# Tuning an antibody Fv against a bacterial virulence factor domain

The binder covers a surface that is part strand and part helix on a bacterial virulence factor domain-containing protein. The strands present methionines and a tryptophan alongside basic side chains, while the helical side mixes acidic residues with a hydrophobic patch.

Target: MSEYQIMRWREIPSMVIARKGETTIKVMLESRFQEAIDEAAMRLGAIDADAYTSGWNRDPWVEADDSPDVLASRITQELEEDLSVEKLEALLNNIGEK

Starting Fv: VH: EVQLQQSGAELVKAGASVKLSCPASGLPDIPDVSHWVKQRPEQGLEWIGRIYIGYGDTKFDPKFQGKATITADTSSNTAYLQLSSLTSEDTAVYYCARYLGFLRMYWGQGTTLTVSS VL: DIQMTQSSSSFSVSLGDRVTITCKATEDVKYYLAWYQQKPGSAPRLLISGASKLVTGVPSRFSGSGSGKDYTLSITSLQTEDVATYYCQQHNIRSTTFGGGTKLEIK

Here is the predicted structure of the unmutated complex.
Amino acid sequence: MSEYQIMRWREIPSMVIARKGETTIKVMLESRFQEAIDEAAMRLGAIDADAYTSGWNRDPWVEADDSPDVLASRITQELEEDLSVEKLEALLNNIGEK
Amino acid sequence: EVQLQQSGAELVKAGASVKLSCPASGLPDIPDVSHWVKQRPEQGLEWIGRIYIGYGDTKFDPKFQGKATITADTSSNTAYLQLSSLTSEDTAVYYCARYLGFLRMYWGQGTTLTVSS
Amino acid sequence: DIQMTQSSSSFSVSLGDRVTITCKATEDVKYYLAWYQQKPGSAPRLLISGASKLVTGVPSRFSGSGSGKDYTLSITSLQTEDVATYYCQQHNIRSTTFGGGTKLEIK
């Protein structure tokens, strides 16, 4: 079984990591996601090294049947399709709310 | 600890090309961007361009379009700057820098390029 | 493209002075603004990031302020080791640009 996890800054995805045995594949999302992460960090005041670094997190590993390269590509595509420019902006507007 | 160990000084004839390297070590497992900066003797800092390491996407200051090429090798964690058709205007110190998010910029020690006629 | 202008290329200063260096951008850079110190033969040293955040290990006599297009680096009680050239840098996602630099010289 392969497994994957999503690496995020707060709620914003940045990278998909997929693995099986000793094989690991990493695929970065489109650059607009890093742009959103930078903007989120600024809005939250996470502007020093410690505060910014503490925003990074990894989702739990999820099992899947595909090979790591197929899995990483598929999950990346799903994330990019789900998080349109409009949805990403909406996420930014709500970041830091409870 | 993050370290950027730039390649050694270069003396190159006008009209030739050169490829400068910037291997990095100690990088955290997060997305990063490699920048290149030029500084002519007793002059200011000029941004050349950058590459998103995992993406390969590049962007250049218009002054360096056609002069500079930036590439990276993710397996060796090394960024490269290639300069073509060298002239005396290219004599400078070239810095690489790694941006690891909003506030995490790390600089190499610089590589001195001297272009001889 | 965002241009960064430091209006003074040099200042004649005395030890103990309060020195203020300004940086003006052609567009709102928000807090994507950094200040560097550079001494001859060395790579730039980051002093201030996020317009006002002092980097760990930098003396507290350095401070940064400003917003929008106008930013300031201040040095209180100038010391001998503060004689250097200072650059502002904007760093947005698409590019980065530097001001022309301001060199401090002892009278």

The structures here are computed, and every effect on binding comes from a calculation on the interface rather than a measurement. Numbering is sequential along each chain. Binder residues are labelled heavy or light; all others belong to the target.

At the start, heavy Ile30 and Pro31 in CDR-H1 cover the target's Met7, Met15, Met28 and Trp56. In CDR-H3, heavy Phe102 rests against Met42 and Ile47, and in CDR-L1, light Tyr32 lies over Asp38 and Met42. Each candidate is compared with the parent sequence, the best design so far.

## 1. Heavy 31

Swapping heavy proline 31 to isoleucine leaves predicted affinity about level, so the parent sequence stands. Isoleucine keeps the contacts with Met15 and Met28 but trades Trp56 for Ser14, apparently an even exchange.

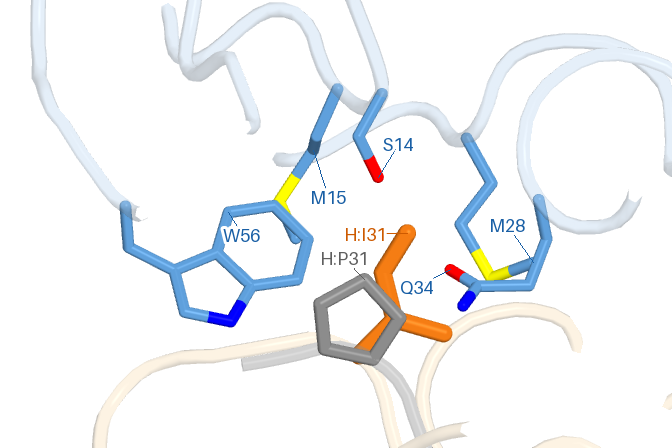
Heavy proline 31 (gray) to isoleucine (orange), with target Ser14, Met15, Met28 and Trp56 in blue. The close-ups each come from a single predicted structure, whose polar contacts are dashed; the text goes by what most predictions agree on, which may be fewer bonds.

## 2. Heavy 54 and 55

Heavy glycine 54 to aspartate and heavy tyrosine 55 to phenylalanine, both in CDR-H2, are together predicted to be neutral and are not kept. Where glycine had no stable partner, aspartate forms a salt bridge with Lys26. Tyrosine only grazed Met28 and Glu30, whereas phenylalanine settles against Met15, Lys26 and Met28. Heavy Pro31 loses Met28, which may offset these gains.

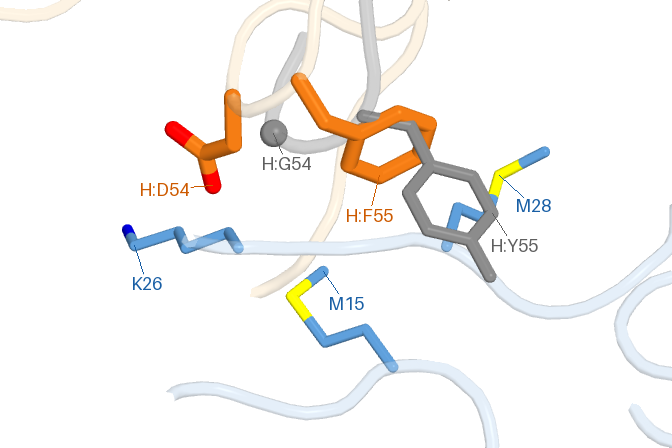
Heavy glycine 54 to aspartate and tyrosine 55 to phenylalanine beside target Met15, Lys26 and Met28, with the old binder laid onto the new pose.

## 3. Heavy 102

With heavy phenylalanine 102 to arginine, the modelled interaction is about as strong as before, and the parent sequence stays. Hydrophobic contact with Met42 and Ile47 gives way to a salt bridge with Asp38. Heavy Pro28 gains Thr53 and heavy Leu100 gains the target's Ala49 and Tyr52, while heavy Pro31 loses Met15. The position seems able to serve either the hydrophobic patch or the acid beside it.

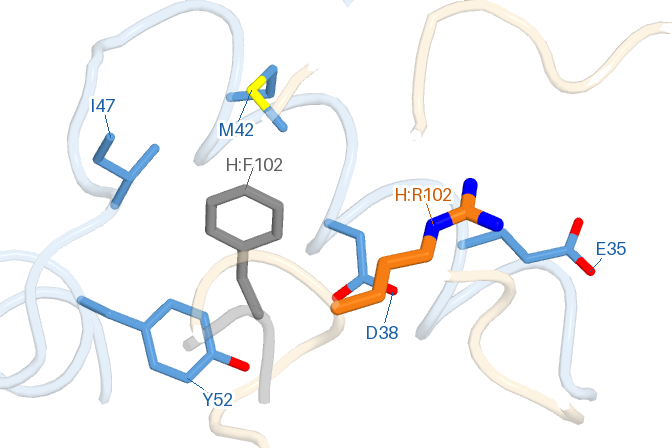
Heavy phenylalanine 102 to arginine among target Asp38, Met42 and Ile47.

## 4. Heavy 55

Heavy tyrosine 55 to methionine is predicted to be harmless but no improvement, and is set aside. The flexible side chain makes fuller contact with Met28, and heavy Tyr99 picks up a hydrogen bond to Asp38. Added contacts do not necessarily raise predicted affinity.

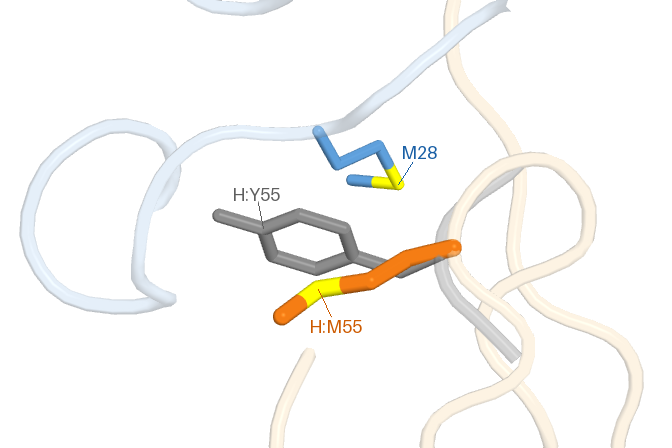
Heavy tyrosine 55 to methionine next to target Met28, with the old binder superposed on the new pose.

## 5. Heavy 31 and 55, light 32

This candidate combines heavy proline 31 to isoleucine, heavy tyrosine 55 to phenylalanine and light tyrosine 32 to tryptophan. Predicted affinity falls, and it is dropped. The pose is too uncertain for contacts to be read. Both heavy swaps were tolerated earlier, so suspicion falls on tryptophan, whose larger ring may not fit where tyrosine hydrogen-bonded to the Asp38 backbone.

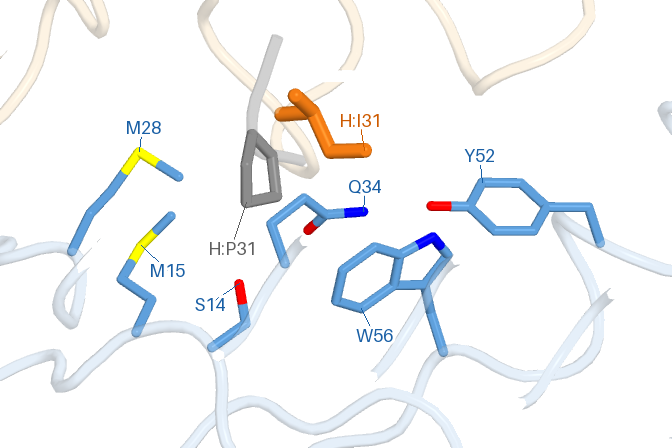
Heavy proline 31 to isoleucine with target Met15, Met28 and Trp56.

## 6. Heavy 100 and 101, light 31

Heavy leucine 100 to tyrosine, heavy glycine 101 to serine and light tyrosine 31 to threonine make little difference to predicted binding and are not retained. Like leucine, the new tyrosine only brushes the target around its Tyr52. Serine reaches Ala49, but the short threonine gives up Met42, and light Tyr32 loses its packing against Asp38. Gains and losses plausibly cancel.

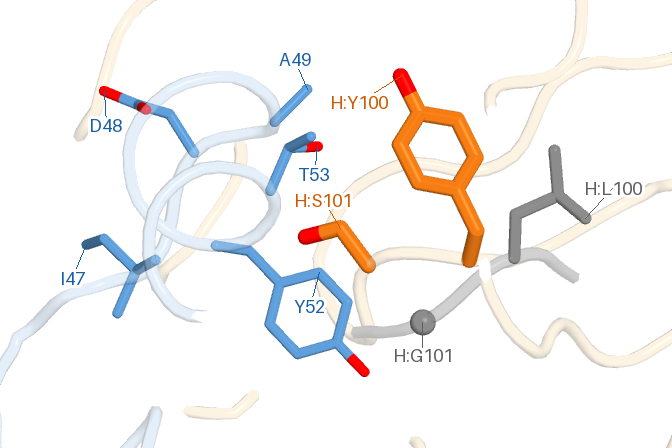
Heavy leucine 100 to tyrosine and glycine 101 to serine near target Ala49, Tyr52 and Thr53.

## 7. Light 32 and 93

After light tyrosine 32 to arginine and light isoleucine 93 to asparagine, the Fv is about as likely to bind, by the model, and the parent sequence holds. Arginine replaces the ring's packing and hydrogen bond with a salt bridge to Asp38. In CDR-L3, asparagine meets Gln34 where isoleucine met Glu35. Charge pairing may compensate for the lost ring on this acidic helix.

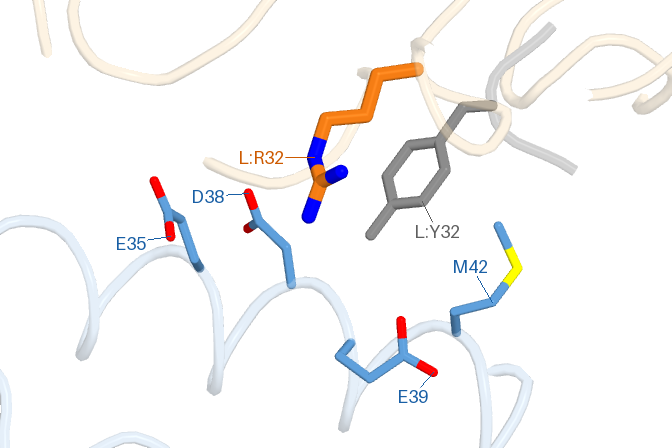
Light tyrosine 32 to arginine facing target Glu35, Asp38, Glu39 and Met42.

## 8. Heavy 30, 31 and 102

Heavy isoleucine 30 to proline, heavy proline 31 to isoleucine and heavy phenylalanine 102 to alanine are expected neither to help nor to hurt as a set, and none is kept. The new proline holds Met7 and Trp56 and takes over Met15, while the new isoleucine hardly reaches the target. Alanine touches the target's Ile47 and Tyr52, and its backbone hydrogen-bonds to Asp38. A large side chain thus appears dispensable at heavy 102.

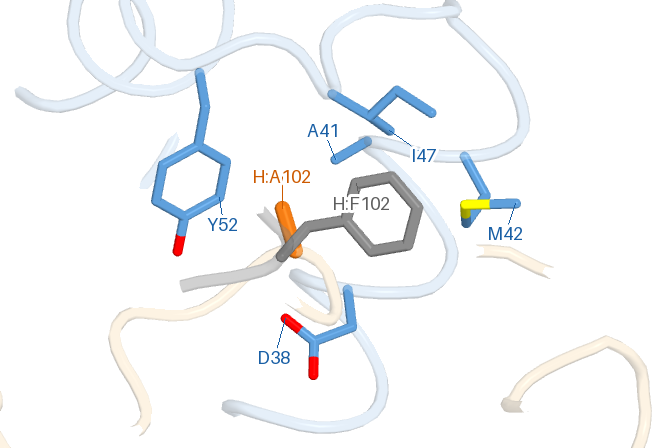
Heavy phenylalanine 102 to alanine amid target Asp38, Met42, Ile47 and Tyr52.

## 9. Heavy 55 and 103, light 32

With heavy tyrosine 55 to phenylalanine, heavy leucine 103 to phenylalanine and light tyrosine 32 to tryptophan, the modelled interaction gets weaker, and the swaps are discarded. No reliable pose emerges. Tryptophan is again suspect, though never tested alone, and a ring at heavy 103 could also crowd Ile47 and Asp48, where leucine sat.

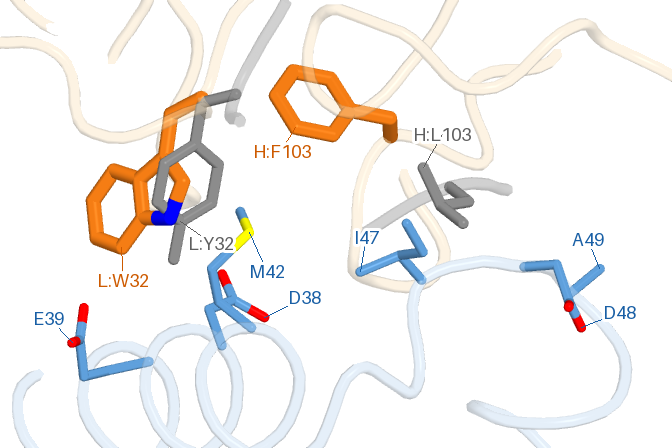
Light tyrosine 32 to tryptophan and heavy leucine 103 to phenylalanine, with target Asp38, Met42, Ile47 and Asp48.

## 10. Heavy 55, light 31

Heavy tyrosine 55 to threonine with light tyrosine 31 to valine leaves predicted affinity essentially unchanged, so the parent sequence remains. Threonine rests on Met28, and valine preserves the contact with Met42. Smaller side chains seem sufficient to reach these methionines.

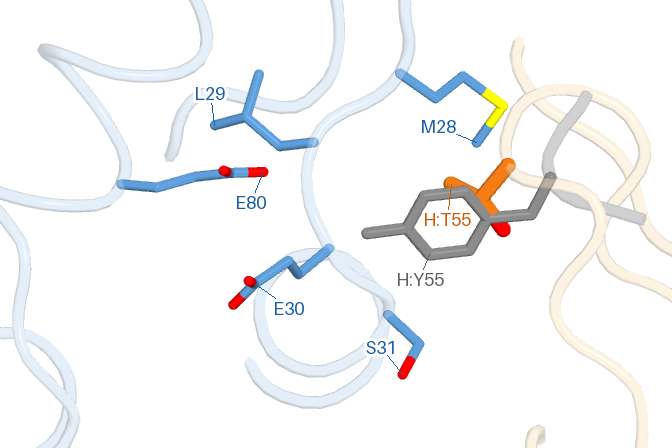
Heavy tyrosine 55 to threonine near target Met28, Glu30 and Ser31.

## 11. Heavy 55, 102 and 105

Here the swaps are heavy tyrosine 55 to phenylalanine, heavy phenylalanine 102 to arginine and heavy methionine 105 to alanine. Predicted affinity rises, and this becomes the parent sequence.

Without its hydroxyl, the ring at heavy 55 goes from a glancing touch to lying along Lys26, Val27 and Met28. Arginine again leaves the hydrophobic patch to pair with Asp38. Heavy Pro28 gains Thr53 and heavy Ile30 gains the target's Tyr52 and Thr53, although heavy Pro31 loses Met28. Heavy 105 has no stable target contact before or after, so any effect there is probably indirect. The first two swaps each appeared in a neutral candidate, and the credit belongs to the combination.

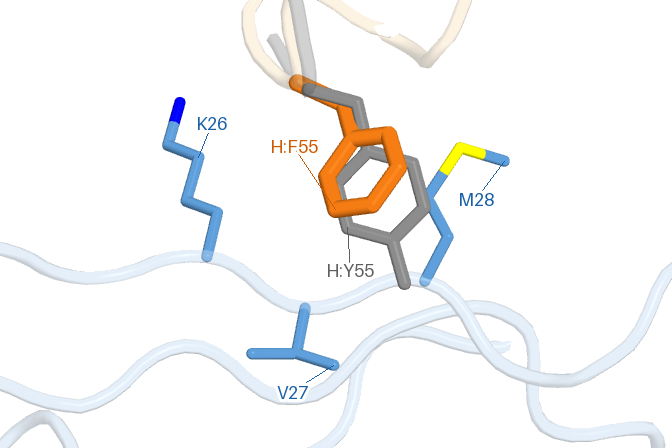
Heavy tyrosine 55 to phenylalanine along target Lys26, Val27 and Met28, with the old binder overlaid on the new pose.

## 12. Heavy 100, light 32 and 50

Heavy leucine 100 to proline, light tyrosine 32 to phenylalanine and light glycine 50 to glutamate are predicted to be very harmful together and are rejected. With no trustworthy pose, only the old contacts offer clues. Light Tyr32 hydrogen-bonds to both the backbone and side chain of Glu39 in the parent sequence, and phenylalanine lacks the hydroxyl. Proline could distort CDR-H3 where leucine meets the target's Tyr52, and glutamate adds bulk and charge near Met42. Any of these could be responsible.

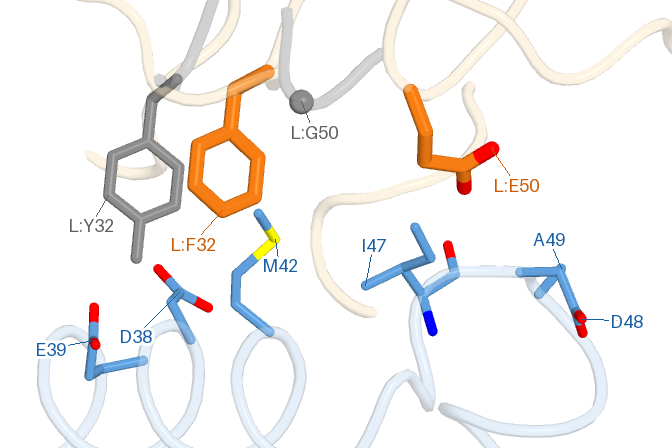
Light tyrosine 32 to phenylalanine and glycine 50 to glutamate, with target Asp38, Glu39 and Met42.

## 13. Heavy 30, light 94

Heavy isoleucine 30 to tryptophan plus light arginine 94 to leucine makes the Fv far less likely to bind, by the model, and neither goes forward. The new pose is uncertain. Isoleucine was nestled among the target's Met7, Tyr52, Thr53 and Trp56, while light Arg94 had no lasting contact. An oversized indole is therefore the likelier cause, though the swaps are not separated.

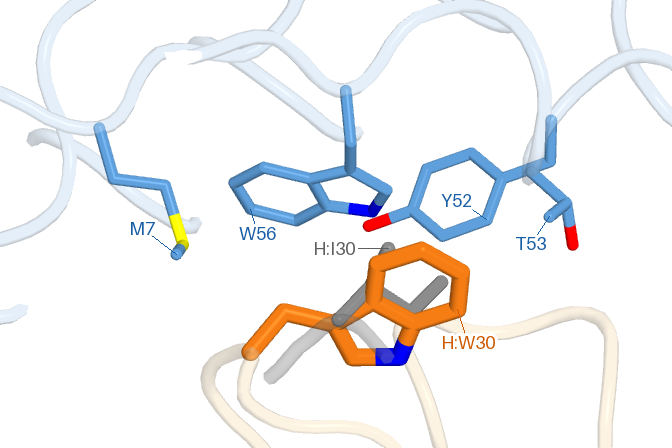
Heavy isoleucine 30 to tryptophan among target Met7, Tyr52, Thr53 and Trp56.

## 14. Heavy 30 and 52, light 93

Heavy isoleucine 30 to leucine, heavy tyrosine 52 to arginine and light isoleucine 93 to lysine are jointly expected to hurt, so the parent sequence is unchanged. Leucine retains only Trp56, suggesting that shape matters here as well as hydrophobicity. Arginine meets Ser31 instead of Met28, and lysine lets go of Gln34 and Glu35 despite its complementary charge. Light Tyr32 also loses its bond to the Glu39 backbone.

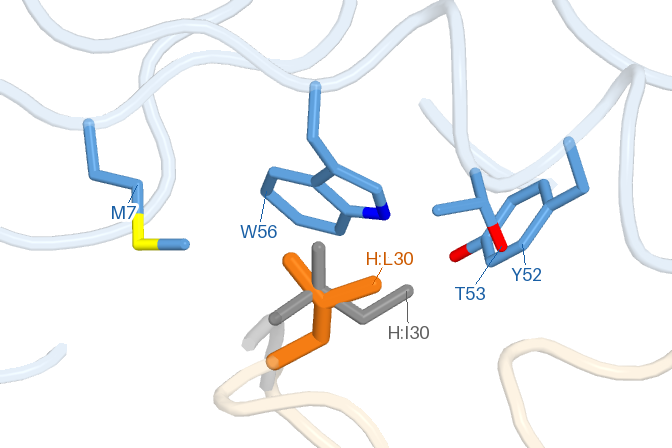
Heavy isoleucine 30 to leucine beside target Met7, Tyr52, Thr53 and Trp56.

## 15. Heavy 28 and 104

On swapping heavy proline 28 to isoleucine and heavy arginine 104 to lysine, predicted affinity falls, and the pair is dropped. Isoleucine loses proline's contact with Thr53, and lysine finds no regular partner where arginine skimmed Ile47 and Ala49. Further away, heavy Pro31 loses Met15, heavy Phe55 loses Val27, and light Tyr32 loses the Glu39 backbone. Such scattered losses suggest a shift in seating, perhaps because proline was bracing CDR-H1.

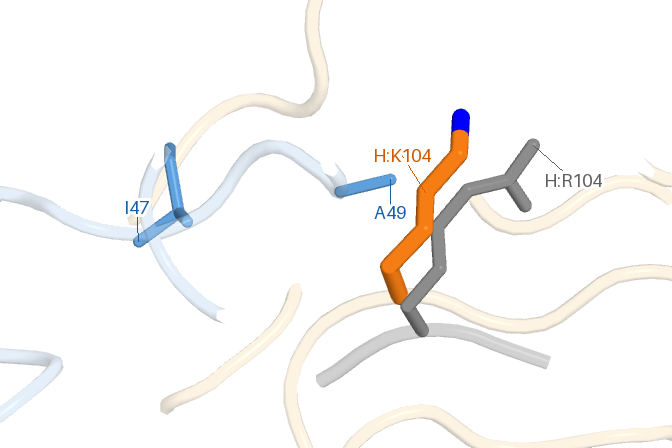
Heavy arginine 104 to lysine near target Ile47 and Ala49.

## 16. Heavy 54

With heavy glycine 54 to aspartate alone, the modelled interaction gets much stronger, giving a new parent sequence. Glycine had no stable contact, and aspartate only just reaches Lys26; elsewhere, light Lys30 gains a salt bridge with Glu39. Attraction to Lys26 is plausible, but these contacts do not fully explain so large a gain. The same swap was part of neutral candidate 2, which lacked heavy Arg102 and Ala105, so its value appears to depend on the background.

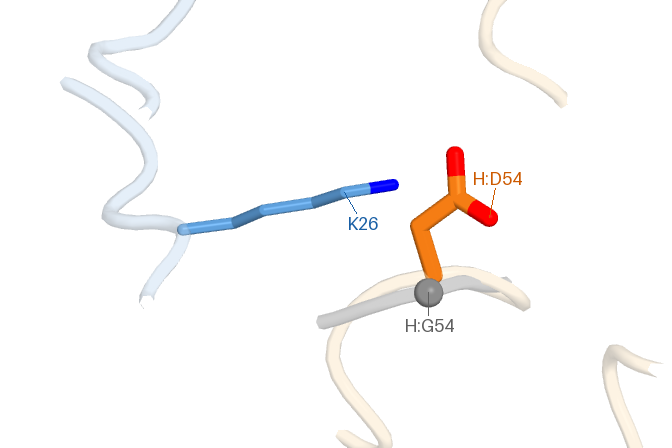
Heavy glycine 54 to aspartate beside target Lys26.

## 17. Heavy 57, light 53

Heavy aspartate 57 to lysine and light lysine 53 to phenylalanine are predicted to be helpful together, and both are carried forward. Heavy Lys57 lies against Met28, where aspartate had no stable contact. In CDR-L2, light Phe53 covers Met42 and Ile47 as lysine did, but a ring probably suits that nonpolar patch better. Light Lys30 and Tyr31 lose polar links to Glu39, and neither swap can be credited alone.

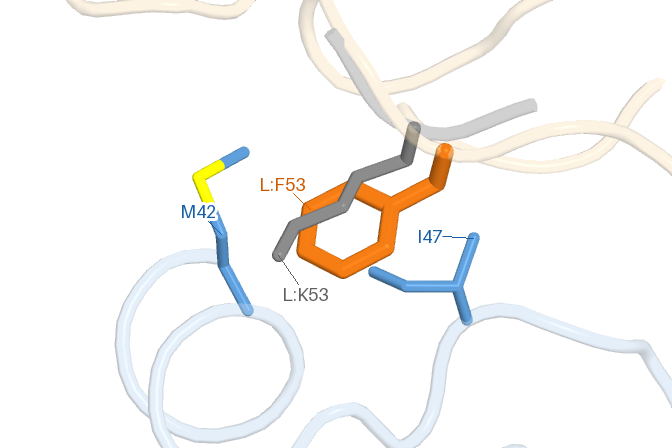
Light lysine 53 to phenylalanine against target Met42 and Ile47.

## The final design and what the target wants

Candidate 17 is the best overall, with a modelled interaction far stronger than at the start and a confidently predicted interface. It carries heavy Asp54, Phe55, Lys57, Arg102 and Ala105, together with light Phe53.

Final Fv: VH: EVQLQQSGAELVKAGASVKLSCPASGLPDIPDVSHWVKQRPEQGLEWIGRIYIDFGKTKFDPKFQGKATITADTSSNTAYLQLSSLTSEDTAVYYCARYLGRLRAYWGQGTTLTVSS VL: DIQMTQSSSSFSVSLGDRVTITCKATEDVKYYLAWYQQKPGSAPRLLISGASFLVTGVPSRFSGSGSGKDYTLSITSLQTEDVATYYCQQHNIRSTTFGGGTKLEIK

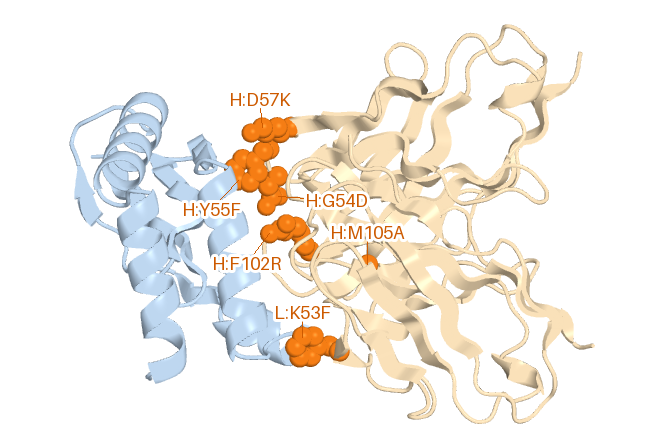
The final complex, with the target pale blue, the binder pale orange and side chains that differ from the start as orange spheres.

On the strand side, the predictions favor compact hydrophobic residues at heavy 30 and 31 against Met7, Met15 and Trp56, with heavy Pro28 on nearby Thr53. They favor an acid at heavy 54, the only swap to raise predicted affinity by itself, which pairs with Lys26 in the final model. Beside it, heavy Phe55 and Lys57 cover Met28, though heavy 55 tolerates several side chains.

On the helical side, they favor heavy Arg102 opposite Asp38 as part of a combination, and a side chain at light 32 that engages the acids: tyrosine is retained and arginine appears tolerable. Met42 and Ile47 are best covered by nonpolar groups such as heavy Leu103 and light Phe53, while heavy Leu100 meets the target's Tyr52 and light Ile93 lies on Gln34 and Glu35.

The predictions argue against tryptophan or leucine at heavy 30, tryptophan or phenylalanine at light 32, proline at heavy 100, and isoleucine at heavy 28. Each of those warnings comes from swaps made in groups, so each remains an inference.